Minibinder edits against a Bacteroidota rhodanese domain-containing protein

The target was a rhodanese domain-containing protein from Bacteroidota.

Target sequence: MENFFSESGFVINGIRHLSAREAFEAVEKGAFLIDLREEFLTSMKTFKLSNYIICPLSDFNENIGLLPKNKPLIVADATGLYSKEAVKILTNTGFTVANLAGGIMDWERNGFHVEKKPNETLSGQCPCMLKPIKKRN

Starting minibinder: NEEDEEEEYERLQRLREKLREKVKELEKELKKLFKEGKDNPEAKKEVFRKMPELEFLEEALYIVYRMLIRIQERREEQ

Here is the predicted structure of the unmutated complex.
Amino acid sequence: MENFFSESGFVINGIRHLSAREAFEAVEKGAFLIDLREEFLTSMKTFKLSNYIICPLSDFNENIGLLPKNKPLIVADATGLYSKEAVKILTNTGFTVANLAGGIMDWERNGFHVEKKPNETLSGQCPCMLKPIKKRN
Amino acid sequence: NEEDEEEEYERLQRLREKLREKVKELEKELKKLFKEGKDNPEAKKEVFRKMPELEFLEEALYIVYRMLIRIQERREEQ
């Protein structure tokens, strides 16, 4: 059976993986990105997308009923390593689901938009800022 | 060269698991500190102090992930 993602990405061990570009295009066509990262991470940086839901993996089973049942889903985490469990759960529940390859890290590195939390109280304590890197988004 | 690739793949898998456990432990600690930090500025500062270590570990996991995916793609193309 073909699904929403059949012409996109690559399949490894039964799990479909999308590039950042493919995921962005899928969201434009009505898919939802499901962010599996915990609050301490999402409080600092999030995807900047219209169809975006934060559903941390630690609470995932309790909150799966809140996900849009009739929409294709793209799960994402920081690096793409923890989303496999979510994909299996969602597939077994009857969702059409794919994984964002490389998570939010790959997304940002390919120039796709994120929302960052301003006003870091420890901004003057950033020892790694030896050369400024100017990034929009 | 197949034997070398298989040894590399297994080495990368072992590295991934070691890094995953380190990330898991650090995330557990950070999650607790973040909760405490809502009412405790010192705990909040500790979250920010420890975040670079998490970011480093996640970067390492991302690199390993990309290497494993590349090996798997080559196998599928054959």

All structures were predicted, and each effect came from comparing computed interfaces rather than from measurement.

1. Tyr62Glu, in the binder's second helix, was predicted to impair binding relative to the starting design. Tyr62 had rested against target Met105, Asp106 and Arg109 and formed a hydrogen bond to Asp106. The mutant could not be placed reliably on the target, so its contacts were unknown. Glutamate probably gave up the ring's packing while bringing a negative charge close to target Asp106. Tyr62 was kept.

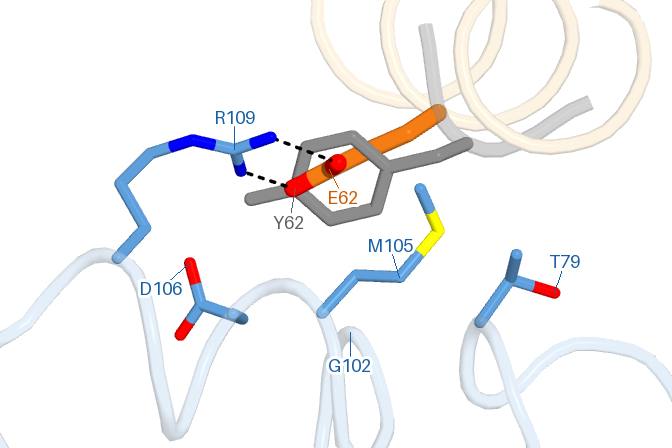
Tyr62Glu, with the old side chain in gray, the new one in orange, and target Thr79, Gly102, Met105, Asp106 and Arg109 in blue. Each close-up shows one of several predicted models, with close polar atoms joined by dashes; some don't hold up in repeat predictions, and the text doesn't count them.

2. With Glu27Pro, in the binder's first helix, computed binding went down sharply. Glu27 had lain against target Phe40, and the mutant had no dependable bound arrangement. Proline lacks the backbone amide hydrogen that a helix needs, so it may have distorted the segment facing that ring. The starting design remained the best design so far.

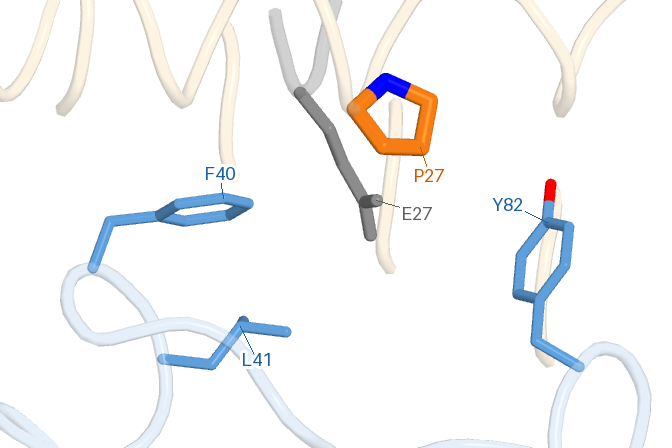
Glu27Pro beside target Phe40, Leu41 and Tyr82.

3. Glu27Asp, Leu30His and Lys31Leu together were predicted to destabilize the complex greatly. All three original residues had contacted target Phe40 from the first helix, and Lys31 had also made a salt bridge to target Glu38 and a hydrogen bond to target Ser58. The mutant's position on the target was uncertain. Leucine could make neither polar link, and histidine made a nonpolar position more polar, but no single edit could be blamed. All were dropped.

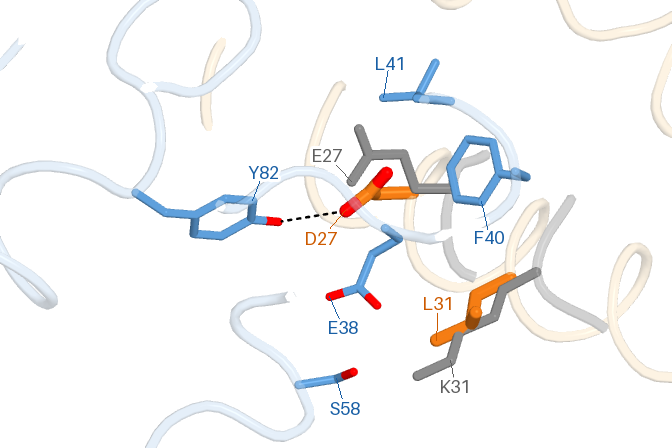
Lys31Leu and Glu27Asp with target Glu38, Phe40, Leu41, Ser58 and Tyr82.

4. The mutant carrying Arg16Gln, Lys24Asp and Glu77Gln was predicted to bind better. In the first helix, Gln16 kept arginine's contact with target Leu81 without holding a positive charge near target Lys84. Lys24 had only grazed target Tyr82, whereas Asp24 lay against it and formed a hydrogen bond. Position 77, near the binder's end, had no consistent target contact before or after. Elsewhere, binder Arg20 gained contact with target Leu81, and binder Tyr65 with target Gly80. Reduced repulsion and the new hydrogen bond were both plausible causes. All three edits were carried forward.

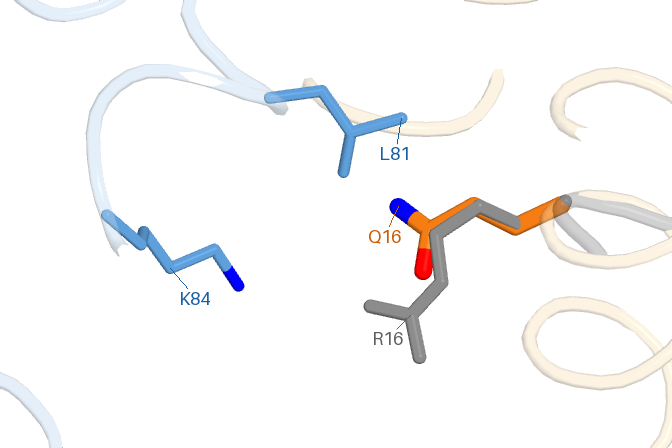
Arg16Gln next to target Leu81 and Lys84.

5. Gln72Leu, late in the second helix, left computed binding about level with the best design so far. Both side chains leaned on target Ile12. Other contacts came and went around target Thr79, Gly80 and Leu81. A more hydrophobic partner for Ile12 apparently offered no net advantage, and the edit was not kept.

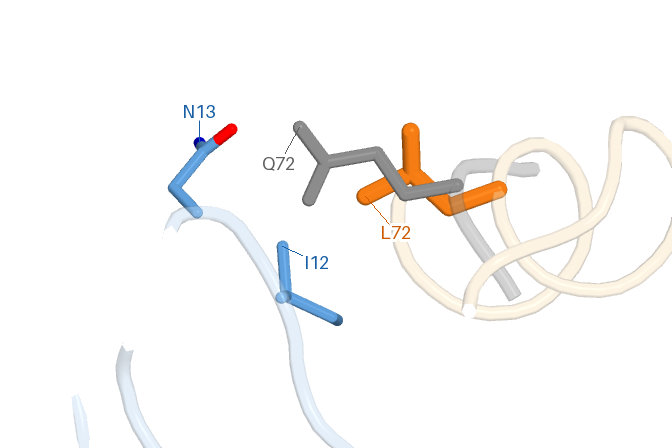
Gln72Leu with target Ile12 and Asn13.

6. Arg20Glu, in the first helix, was expected to leave affinity essentially unchanged. Arg20 had touched target Leu81 and Tyr82, with a backbone hydrogen bond to the latter. Glu20 instead formed a salt bridge with target Lys84, while several contacts elsewhere shifted, including the loss of binder Phe34 against target Ser43. The new charge pair may have just offset what was given up. Arg20 stayed.

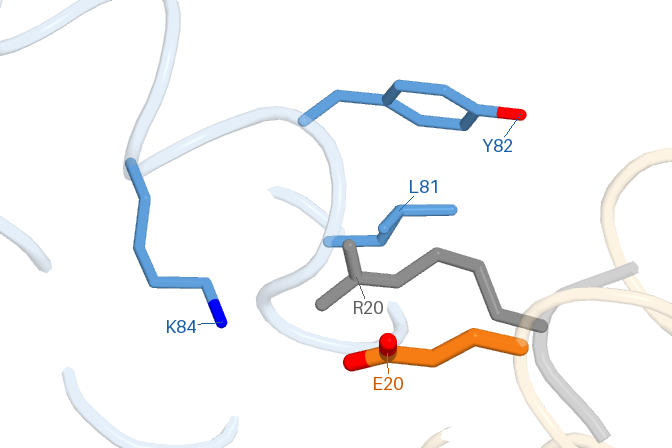
Arg20Glu near target Leu81, Tyr82 and Lys84.

7. Gln72Glu was predicted to improve binding. Glutamate sat against target Ile12, just as glutamine and leucine had, so the contacts did not explain the gain. The edit added a negative charge with little change of shape, which left a longer-range electrostatic effect as one possibility. This mutant became the best design so far.

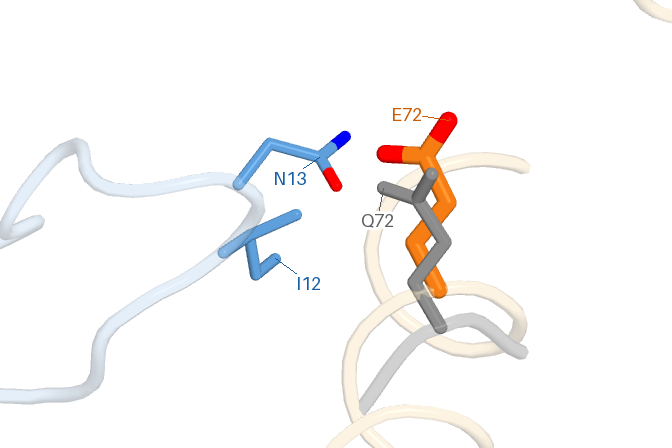
Gln72Glu with target Ile12 and Asn13.

8. Met51Phe, in the second helix, was expected to reduce affinity. Methionine had touched target Phe40 and Met44. Phenylalanine kept Met44 but met target Leu41 in place of Phe40, and binder Lys44 lost contact with target Leu122. The flexible chain probably fitted this hydrophobic patch more easily than a rigid ring did. Met51 was retained.

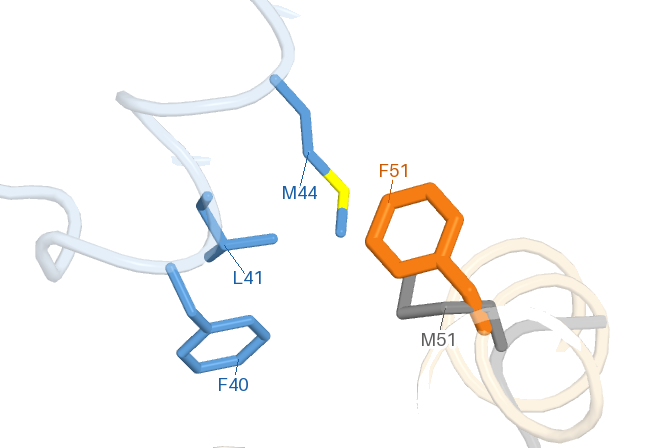
Met51Phe among target Phe40, Leu41 and Met44.

9. After Tyr65Arg, also in the second helix, computed binding hardly moved. The tyrosine had covered target Gly80, Leu81 and Gly102, while arginine only brushed target Thr79 and Leu81. Binder Lys44 and Glu59 also lost their respective contacts with target Leu122 and Met105. The thinner set of contacts gave no explanation for this tolerance. The edit was not adopted.

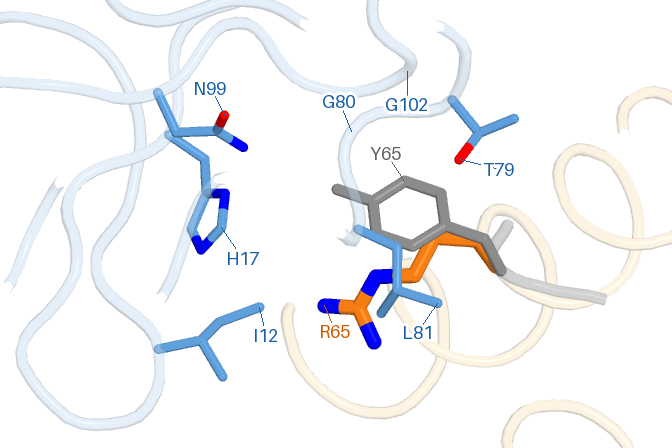
Tyr65Arg with surrounding target residues, including Thr79, Gly80, Leu81 and Gly102.

10. Combining Arg20Phe, Glu27Asp and Ile69Pro was predicted to impair binding severely. Arg20 had contacted target Leu81 and Tyr82, Glu27 target Phe40, and Ile69 target Phe10 and Ile12. No trustworthy complex emerged for the mutant. A proline within the second helix was a likely cause, although Glu27Asp had also appeared in mutant 3, and none of these edits was tested alone. The set was discarded.

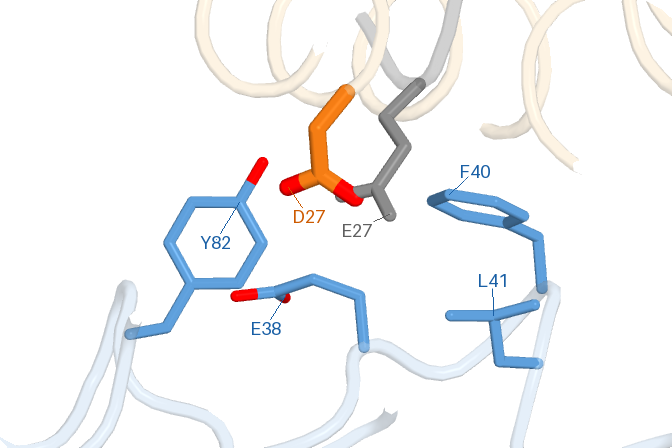
Glu27Asp beside target Glu38, Phe40, Leu41 and Tyr82.

11. The Lys31Tyr mutant was predicted to bind far worse. Lysine had paired with target Glu38, lain along target Phe40 and hydrogen-bonded to target Ser58. Tyrosine made only glancing contact with all three, and binder Lys44 parted from target Leu122. The site seemed to suit a slender chain with a positive tip, able to serve the aromatic ring and its polar neighbours at once. Lys31 was kept.

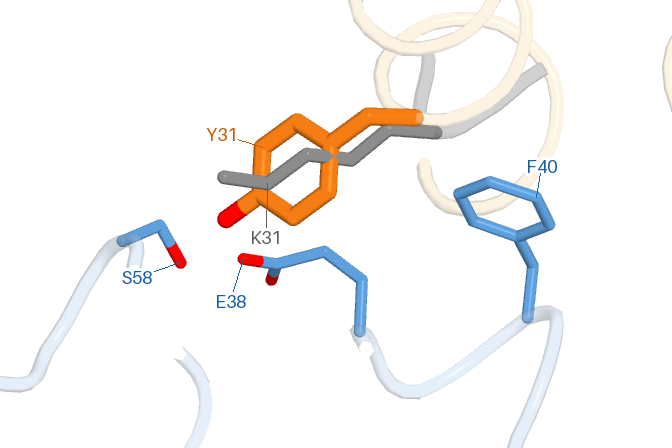
Lys31Tyr with target Glu38, Phe40 and Ser58.

12. Asp24Gln was predicted to destabilize the complex. Aspartate's hydrogen bond to target Tyr82 gave way to a backbone hydrogen bond and packing with the same residue. Binder Glu58 gained contact with target Thr79, but binder Arg20 came off target Tyr82 and binder Glu76 off target Ile12. The longer, neutral side chain may have disturbed the arrangement around Tyr82. Asp24 remained.

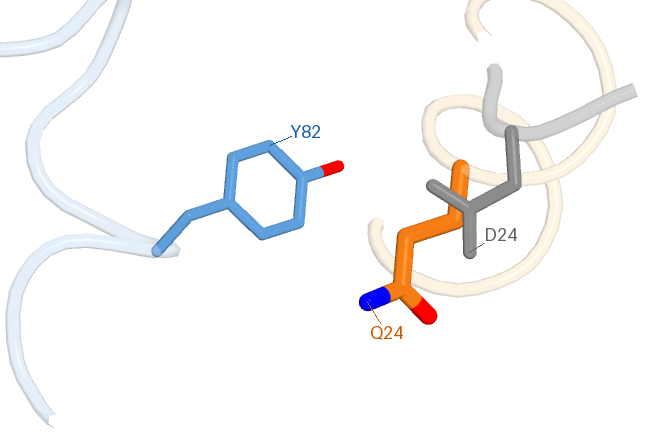
Asp24Gln next to target Tyr82.

13. With Glu58Leu, in the second helix, computed binding went up. Glutamate had only skimmed target Leu41, Ala78, Thr79 and Met105, whereas leucine settled against Ala78. These largely nonpolar surroundings probably favored a hydrocarbon over a carboxylate, which is costly to remove from water. The gain came despite binder Arg20, Lys44 and Met51 losing their respective contacts with target Leu81, Leu122 and Phe40. Leu58 joined the best design so far.

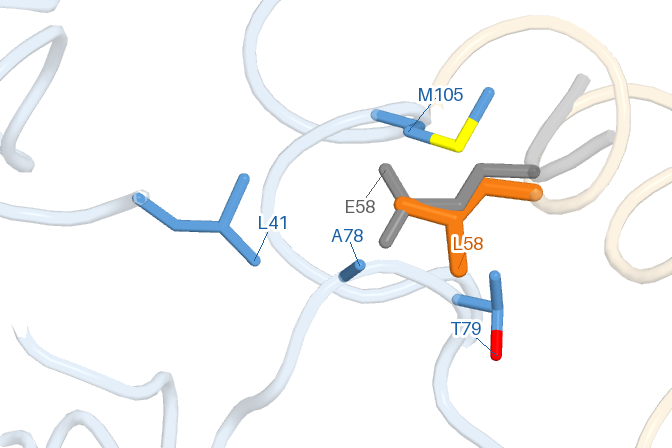
Glu58Leu among target Leu41, Ala78, Thr79 and Met105.

14. Leu61Thr, Tyr62Phe and Glu72Thr, all in the second helix, were together expected to reduce affinity greatly. Thr61 kept leucine's contact with target Leu81 and added target Thr79, and Thr72 still met target Ile12. Phe62 preserved most of tyrosine's packing but lost target Thr79 and the hydrogen bond to target Asp106. Binder Tyr65 gained a hydrogen bond to target His17, while binder Ile69 left His17 and binder Glu76 left Ile12. The missing hydroxyl at 62, the smaller, more polar residue at 61 and the lost charge at 72 could each have contributed. None of the edits was kept.

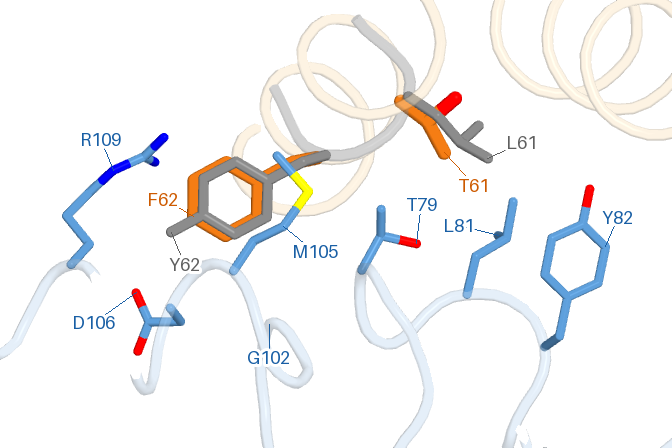
Tyr62Phe and Leu61Thr with target residues including Thr79, Leu81, Met105, Asp106 and Arg109.

15. Leu30Trp, in the first helix, sent computed binding steeply down. Both residues contacted target Phe40, and binder Tyr65 exchanged target Leu81 for target Ala101. These small changes did not account for so large a loss, though the bulky indole may have altered how the binder was seated. Leu30 stayed.

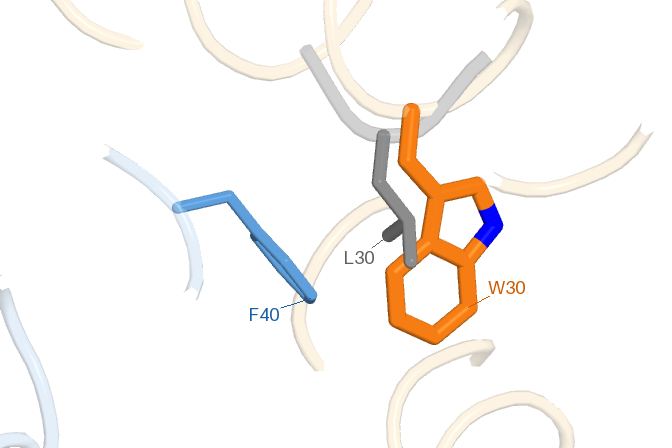
Leu30Trp beside target Phe40.

16. Glu27Tyr was expected to enhance affinity. Where glutamate had rested only on target Phe40, tyrosine also reached target Leu41 and Tyr82. Binder Arg20 gained a salt bridge with target Glu85, and binder Val23 came against target Tyr82. The ring probably spanned this aromatic and aliphatic surface while, unlike proline, preserving the helix. The edit was kept.

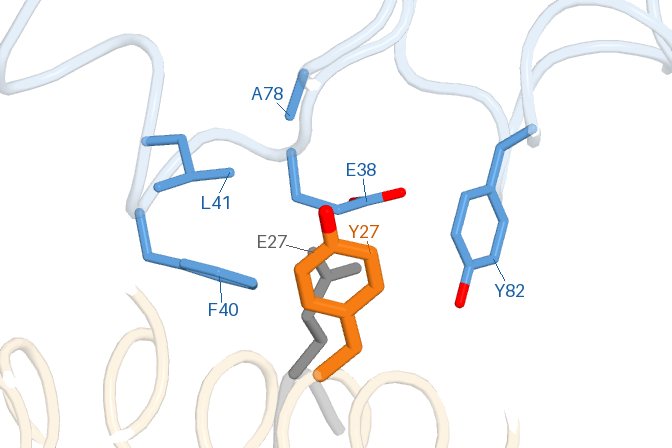
Glu27Tyr with target Glu38, Phe40, Leu41, Ala78 and Tyr82.

Mutant 16 was the best design overall, carrying Arg16Gln, Lys24Asp, Glu27Tyr, Glu58Leu, Gln72Glu and Glu77Gln. It was predicted to bind far better than the starting design, and its interface was modelled with confidence.

Final minibinder: NEEDEEEEYERLQRLQEKLREKVDELYKELKKLFKEGKDNPEAKKEVFRKMPELEFLLEALYIVYRMLIRIEERREQQ

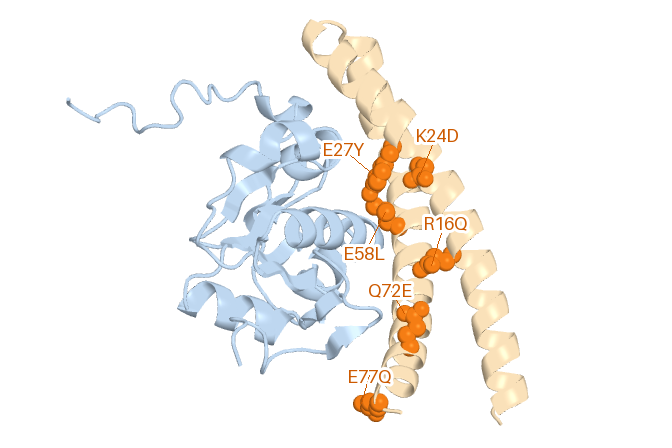
The final complex, with the target in pale blue, the binder in pale orange and side chains that differ from the start as orange spheres.

For this target, the predictions favored closely fitted nonpolar packing bordered by polar links. On the binder's first helix, Tyr27, Leu30, Lys31 and Phe34 gathered around target Phe40. The preferred side chains were an aromatic ring at 27, a medium-sized aliphatic one at 30 and lysine at 31, which reached target Ser58. At binder position 24, facing target Tyr82, a short hydrogen-bonding aspartate was favored over glutamine.

On the second helix, the predictions favored flexible methionine at 51 against target Met44, nonpolar leucine at 58 against target Ala78, and tyrosine at 62, which combined broad packing with a hydrogen bond to target Asp106. Glutamate was preferred at 72 for reasons the contacts left unclear. Binder positions 20 and 65 each tolerated a very different side chain.

The predictions argued against bulky rings at binder positions 30, 31 and 51, and against glutamate at 58 or 62. Both mutants with a proline in a helix also fared very poorly. Aromatic edits near target Phe40 thus depended on position: computed binding rose only at 27, where the ring kept the old contact and added new ones.